# Side-chain replacements in a minibinder for ribosomal protein L30

The target is 50S ribosomal protein L30 from Gemmatimonadota.

Target sequence: MARNPVVGRQGPGHRAATIPAESEAKTLDVRQTRSSIGHPDTMRRTLRALGIRHHQQTVRVTNTESIRGMLYKVRHLIEVTPA

Starting binder sequence: SNLSDDDVYEIVEDILQRTYKKYKLPEHLLDRMERIEDLISKIVVKAKSSRERRKLIKEFEEKLEKAAKKVFEEGDEKALDEFIKELEEIKASQ

Modelled complex:
Amino acid sequence: MARNPVVGRQGPGHRAATIPAESEAKTLDVRQTRSSIGHPDTMRRTLRALGIRHHQQTVRVTNTESIRGMLYKVRHLIEVTPA
Amino acid sequence: SNLSDDDVYEIVEDILQRTYKKYKLPEHLLDRMERIEDLISKIVVKAKSSRERRKLIKEFEEKLEKAAKKVFEEGDEKALDEFIKELEEIKASQ
Repeated sequence: MARNPVVGRQGPGHRAATIPAESEAKTLDVRQTRSSIGHPDTMRRTLRALGIRHHQQTVRVTNTESIRGMLYKVRHLIEVTPA
Repeated sequence: SNLSDDDVYEIVEDILQRTYKKYKLPEHLLDRMERIEDLISKIVVKAKSSRERRKLIKEFEEKLEKAAKKVFEEGDEKALDEFIKELEEIKASQ
């Protein structure tokens, strides 16, 4: 049974986003729910590449394999819902 | 130039990130920094003019730096909690 390491601000009550499979939704609403403060700059750049300029902003994206890869990189900072 | 709500959020995030790095704040204070970021942003976007928004950002940046400096130089982590309480009172009065 694997233990989850603490990475950044992964404390109680903070979870990686669940990203719907492409078959479940073609379009996703992605909201940055956690600040990028203290995280590697690559995470902030990934959020900007998704079209998110700041904490608490929501963007709508197409659920492609490339977008899913980007969402995975920032999964602890976002919330993802079918749109 | 006008400061939109999105501009305010972005600028405040930059200020918090720069302050976090400048004063080498420990990782366990990140939740407090995030709370400060959220409070400052919400207070500032309630101001009706860009001039007032800029004044508030400058004032809050100075207070944040003062608190962060106390943490770095004196180990006084309560300085951030006191700043959070001040911000919560300001927000509640809006």

All structures and outcomes here are computed rather than measured, with each change judged from a predicted model of the interface.

## Asp6 to Glu, Glu34 to Gln

Together, these replacements compromise predicted affinity for the target. In the starting binder, Asp6 on helix 1 hydrogen-bonds to target His54, while Glu34 on helix 2 forms a salt bridge with target Arg34. Gln would give up that charge pairing, but the candidate has no reliable placement, so neither change can be singled out.

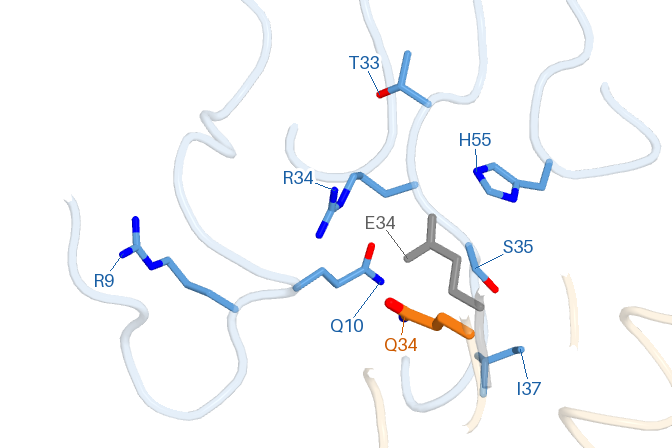
Binder Glu34 to Gln near target Arg34, Ser35 and His55, with the old side chain gray, the new one orange and target residues blue. Only one of the repeated predictions is pictured each time, with dashes for its possible hydrogen bonds; only those that persist from model to model count as bonds in the text.

## Gln17 to Glu, Glu34 to Asp, Lys42 to Arg

This candidate is a large regression from the running best in predicted binding, and its position on the target is uncertain. Binder Gln17 normally hydrogen-bonds to the backbone of target Gly38, and Glu lacks its amide donor. Asp34 keeps the charge but shortens the reach toward target Arg34. Either could matter, whereas binder Lys42 has no consistent contact to lose.

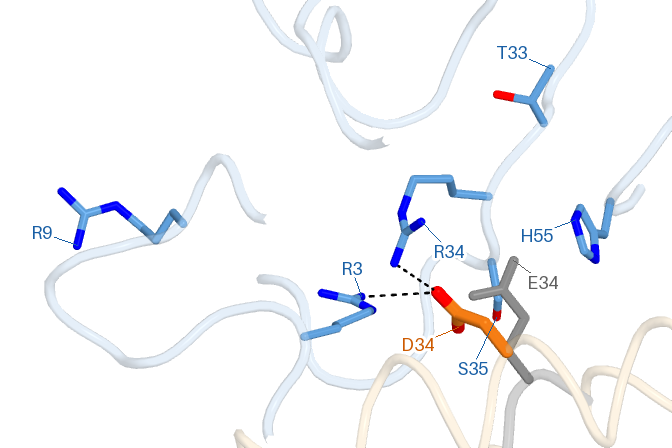
Binder Glu34 to Asp near target Arg34, Ser35 and His55.

## Glu10 to Asp, Tyr20 to Leu

Benchmarked against the running best, this candidate ranks higher for predicted binding, and both replacements carry forward. On helix 1, Glu10 pairs with target Arg48 and Arg53; the shorter Asp also engages target Arg44, as does binder Glu13 now.

Leu20 only grazes target Ile37 and Gly38, where Tyr rested. The binder also loses the links from Asp6 to target His54, Asp7 to target Arg53 and Glu37 to target Ile37. Better pairing with the arginine cluster plausibly outweighs these losses, though Asp10 is not tested alone.

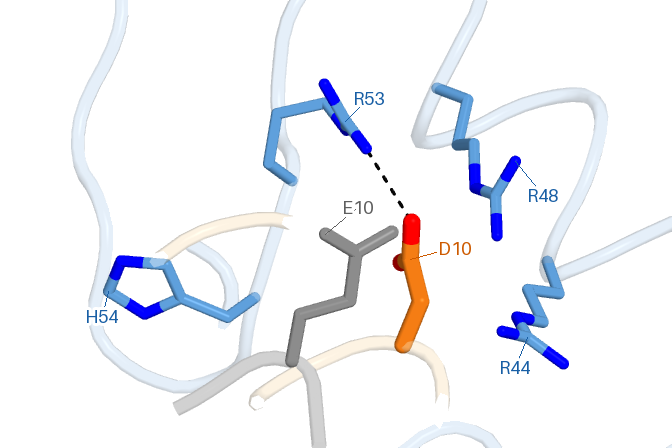
Binder Glu10 to Asp among target Arg44, Arg48 and Arg53.

## Tyr9 to Phe, Lys21 to Trp, Glu34 to Arg

This candidate is predicted to engage the target far less strongly than the running best does, and no trustworthy arrangement emerges. Binder Tyr9 normally leans on target His54, and Lys21 just reaches target Asp41. Reversing the charge at binder position 34, opposite target Arg34, suggests repulsion, although the other replacements may contribute.

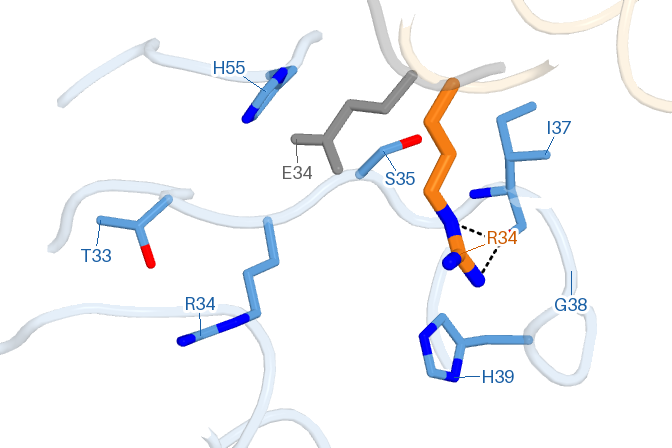
Binder Glu34 to Arg near target Arg34, Ser35 and His55.

## Glu34 to Gln

In terms of predicted binding, this replacement is a large step backward from the running best. The model can no longer place the binder with confidence. Gln is nearly the size of Glu but neutral, and nothing else changes, so the salt bridge to target Arg34 looks like an anchor for the interface.

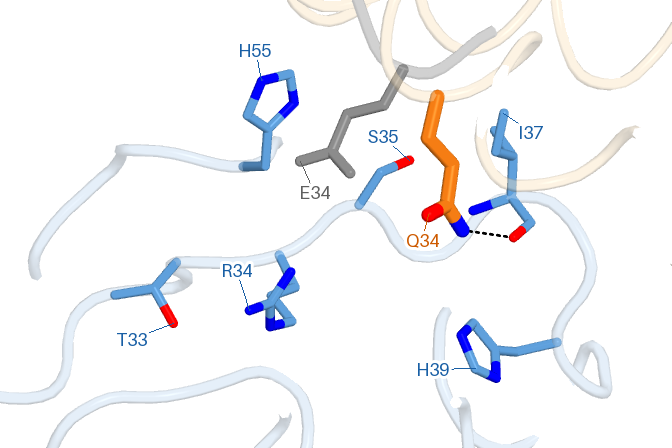
Binder Glu34 to Gln beside target Arg34 and Ser35.

## Tyr9 to Phe, Glu34 to Val

These replacements lower predicted affinity. Phe9 still meets target His54 and Val34 still touches target Ser35, but Val cannot pair with target Arg34. The binder shifts, and its Asp31 loses that arginine too. Renewed contact between binder Glu37 and target Ile37 apparently does not compensate.

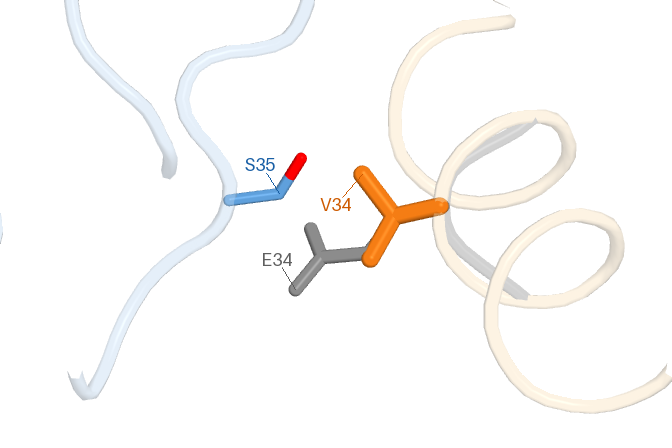
Binder Glu34 to Val beside target Ser35, with the old binder superposed on the new pose.

## Lys21 to Arg

For modelled binding, this candidate is an improvement on the running best, and Arg21 is kept. Lys21, on helix 1, only brushes target Asp41, whereas Arg forms a salt bridge with it. The longer side chain and broad guanidinium group probably reach the carboxylate more easily. Binder Gln17 also gains a hydrogen bond to the backbone of target His39.

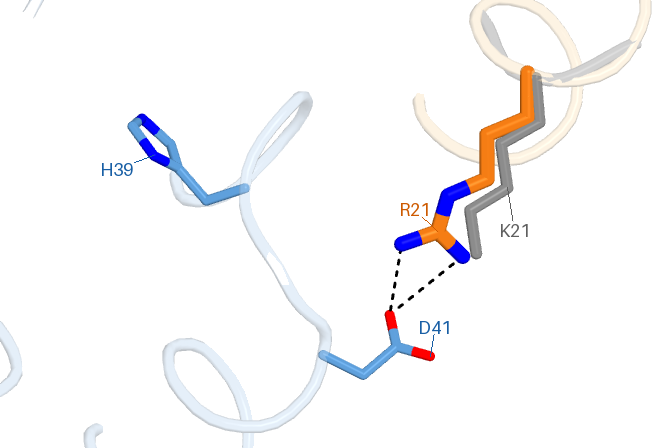
Binder Lys21 to Arg near target His39 and Asp41, with the old binder superposed on the new pose.

## Glu13 to Gly

Against the running best, this candidate ranks far lower for predicted binding. Binder Glu13 hydrogen-bonds to target Ser36, lies along target Arg44, and pairs with both that residue and Arg48. Gly retains only a faint touch on target Ile37. Removing the side chain likely leaves a gap in the interface, and glycine may also loosen helix 1.

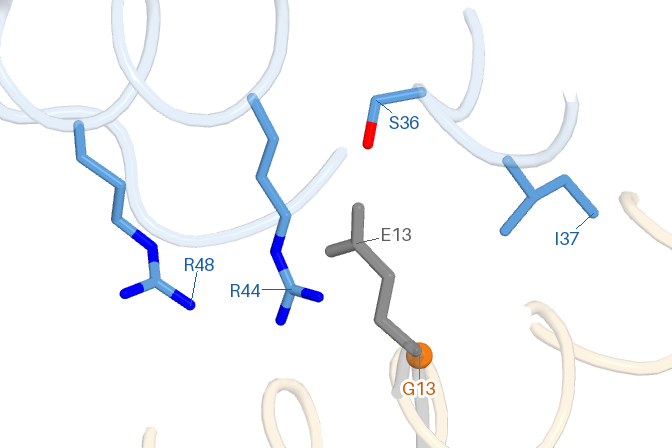
Binder Glu13 to Gly facing target Ser36, Ile37, Arg44 and Arg48.

## Glu27 to Asp, Glu37 to Arg, Asp38 to Glu

The model has this candidate binding much less strongly than the running best, with no dependable docking position. Of these helix 2 residues, only Glu37 has a firm contact, a hydrogen bond to target Ser35. Putting Arg there against an arginine-rich surface is a plausible cause, but it is not isolated.

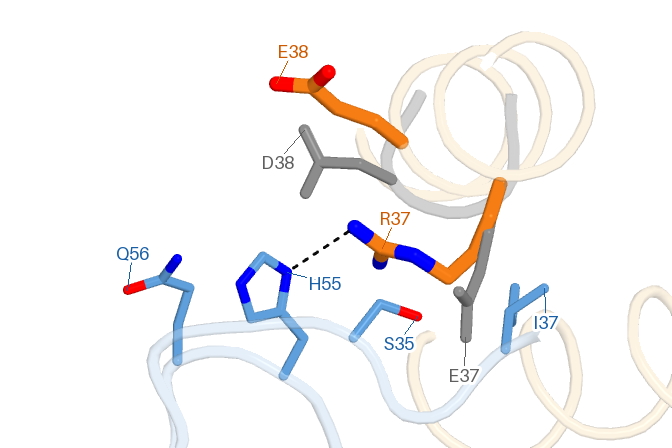
Binder Glu37 to Arg and Asp38 to Glu near target Ser35, Ile37, His55 and Gln56.

## Glu13 to Ala, Asp38 to Asn, Ser93 to Ala

This combination is a step backward in predicted binding. Ala13 gives up the glutamate's polar contacts and scarcely reaches target Ile37 and Arg44. Binder position 38 remains marginal, position 93 makes no stable contact, and binder Leu30 gains contact with target Gly38. As with glycine, too little side chain at position 13 is the likeliest explanation.

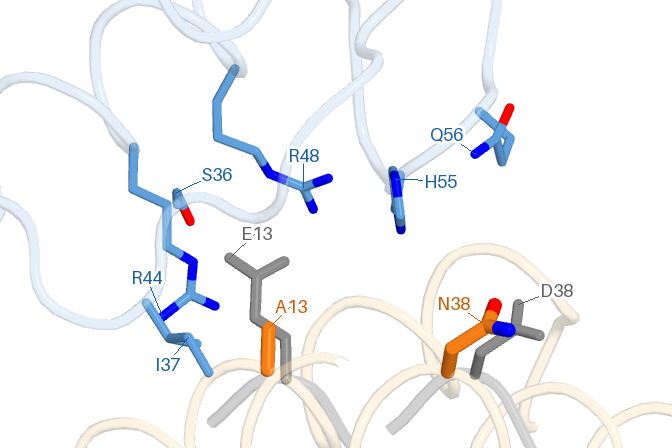
Binder Glu13 to Ala and Asp38 to Asn near target Ile37, Arg44, Arg48 and His55.

## Tyr9 to His, Leu20 to Tyr

These replacements boost predicted affinity, and both enter the running best. The restored Tyr20 again covers target Ile37 and Gly38, and binder Glu37 regains contact with target Ile37. A broad ring should suit a loop surface that glycine leaves exposed. His9 sits against target His54 as Tyr did, so its share of the gain is unclear.

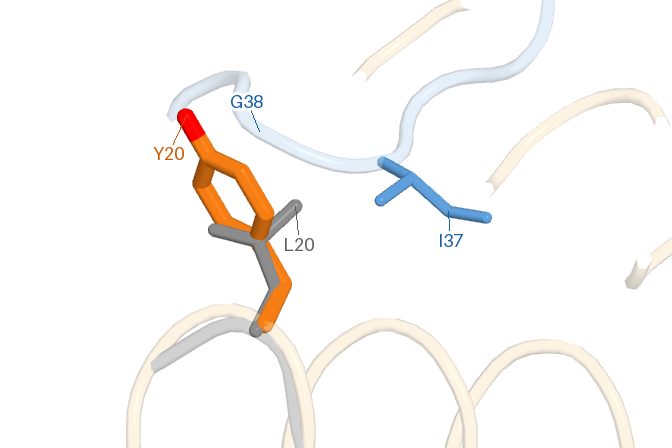
Binder Leu20 to Tyr beside target Ile37 and Gly38.

## His9 to Tyr, Ser41 to Glu

In predicted binding, this candidate is a regression from the running best. Either ring at binder position 9 contacts target His54, and neither residue at binder position 41 holds a contact. Binder Gln17 slips off target Ile37. The result hints that His is preferable at position 9, but the contacts do not show why, and Glu41 could be responsible.

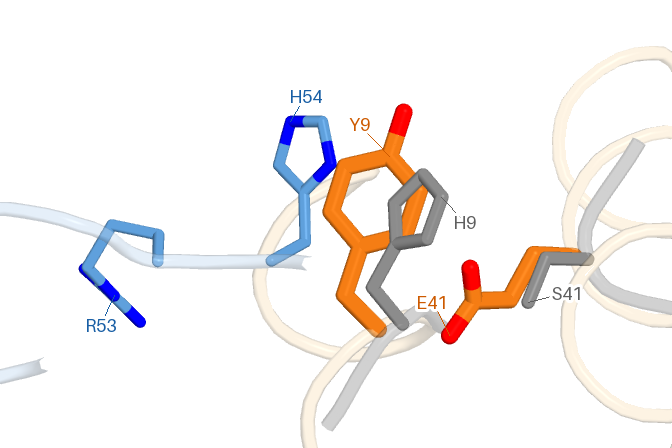
Binder His9 to Tyr and Ser41 to Glu, shown with target Arg53 and His54.

## Asp6 to Asn, Glu13 to Ile, Glu27 to Lys

This candidate ranks above the running best for predicted binding, and all three replacements carry forward. Ile13 trades the glutamate's hydrogen bond and salt bridges for snug contact with target Ile37, Arg44 and His54. Asn6 stays against target Arg53 without Asp's salt bridge, Lys27 makes no lasting contact, and binder Glu37 leaves target Ile37.

Credit cannot be divided, but charge at position 13 is evidently dispensable here. Set beside Gly and Ala, Ile suggests that filling the space is what counts.

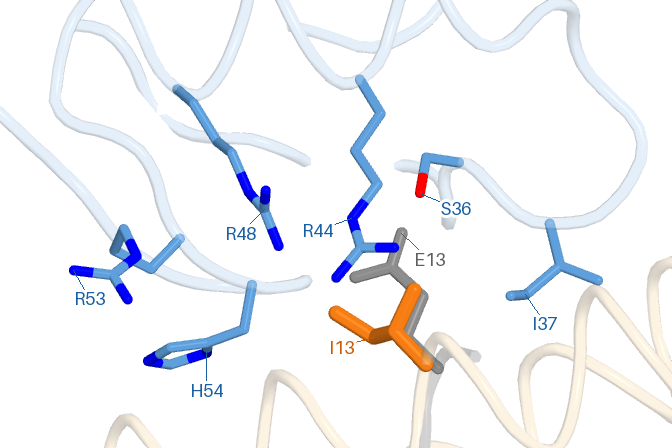
Binder Glu13 to Ile among target Ile37, Arg44 and His54.

## Glu34 to Met

This candidate is expected to engage the target far less strongly than the running best does. Met fits against target Arg34, Ser35 and His55, but loses the salt bridge and a hydrogen bond to the Ser35 backbone. Binder Ile13 also parts from target Ile37, which binder Glu37 picks up, and binder Asp38 loses its hydrogen bond to target His55. At position 34, bulk appears to be no substitute for a well-placed carboxylate.

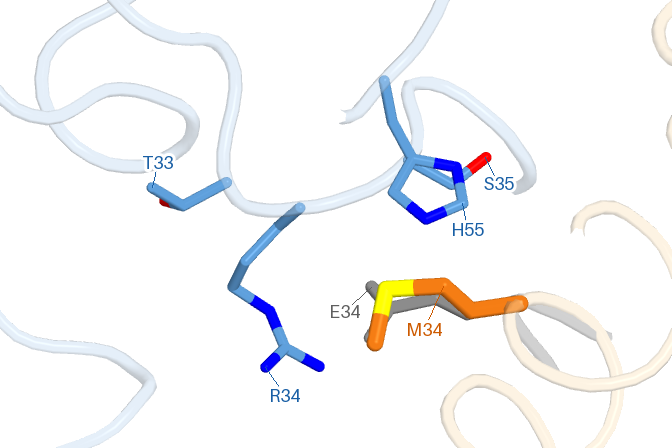
Binder Glu34 to Met near target Arg34, Ser35 and His55.

## Leu16 to Lys, Lys27 to Ala

For predicted binding, this pair is a large step backward, leaving the binder's placement unresolved. Binder Leu16 normally nestles against target Ile37, while Lys27 has no regular partner. Forcing a charge into that hydrophobic contact is the more likely culprit.

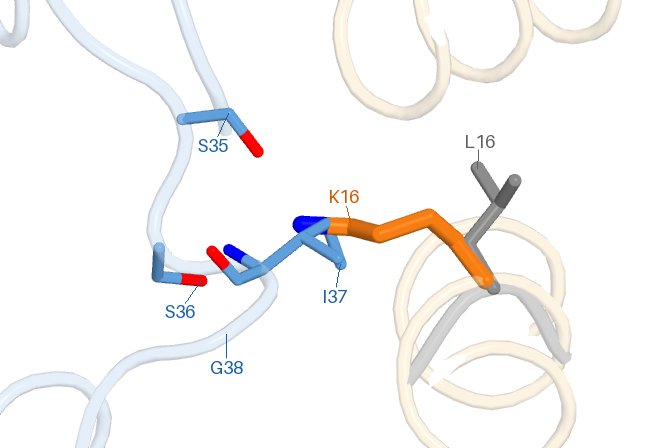
Binder Leu16 to Lys near target Ser36, Ile37 and Gly38, with the variant superposed on the earlier design's pose.

## Asp31 to Tyr, Asp38 to Leu

These replacements sharply compromise predicted affinity. Tyr31 reaches target Gln10, His14 and Arg34, hydrogen-bonding to Arg34 and the Gln10 backbone, but Asp's salt bridge to Arg34 is gone. Leu38 loses the hydrogen bond to target His55 and only skims target Gln56. Target Ile37 again exchanges binder Ile13 for Glu37. The added contacts apparently cannot make up for removing the helix 2 acids.

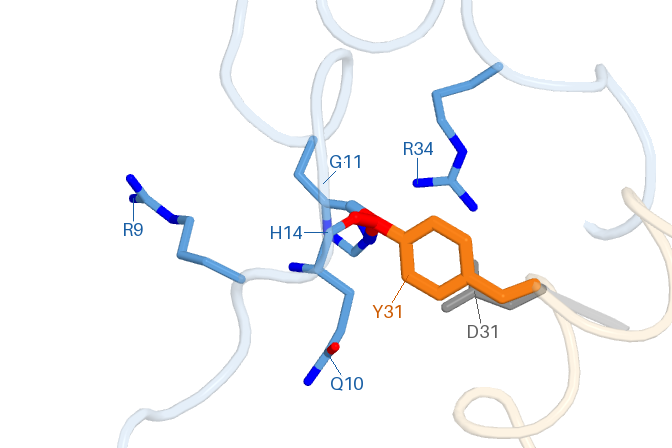
Binder Asp31 to Tyr near target Gln10, His14 and Arg34.

## The overall best design

The best design is the candidate that introduces Asn6, Ile13 and Lys27. It also carries His9, Asp10 and Arg21, with Tyr20 restored. Its modelled interface is confident, and its predicted binding is far better than that of the starting binder.

Final binder sequence: SNLSDNDVHDIVIDILQRTYRKYKLPKHLLDRMERIEDLISKIVVKAKSSRERRKLIKEFEEKLEKAAKKVFEEGDEKALDEFIKELEEIKASQ

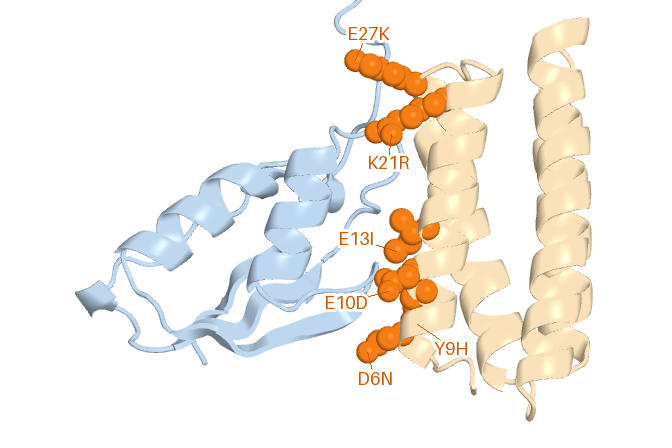
The final complex, with the target pale blue, the binder pale orange and side chains that differ from the start as orange spheres.

## What this target wants from a binder

The predictions favor acids facing the target's arginines and hydrophobic side chains around its Ile37. The clearest preference is binder Glu34, which pairs with target Arg34 alongside binder Asp31; every candidate that replaces it fares worse. On helix 1, binder Asp10 engages target Arg44, Arg48 and Arg53, supported by binder Asp14 at Arg44. Target Asp41 calls for the opposite charge, with Arg favored over Lys at binder position 21.

Binder Ile13, Leu16, Tyr20 and Leu30 surround target Ile37, while the amide of binder Gln17 hydrogen-bonds to the neighboring target backbone. Binder His9 rests against target His54, and binder Glu37 and Asp38 hydrogen-bond to target Ser35 and His55, respectively. The individual importance of these residues is less certain.

The predictions argue most firmly against neutralizing binder position 34 or stripping the side chain from position 13. On evidence from combined replacements, they also discourage positive charge at binder positions 16, 34 and 37, and trading Asp31 and Asp38 for bulkier, uncharged residues.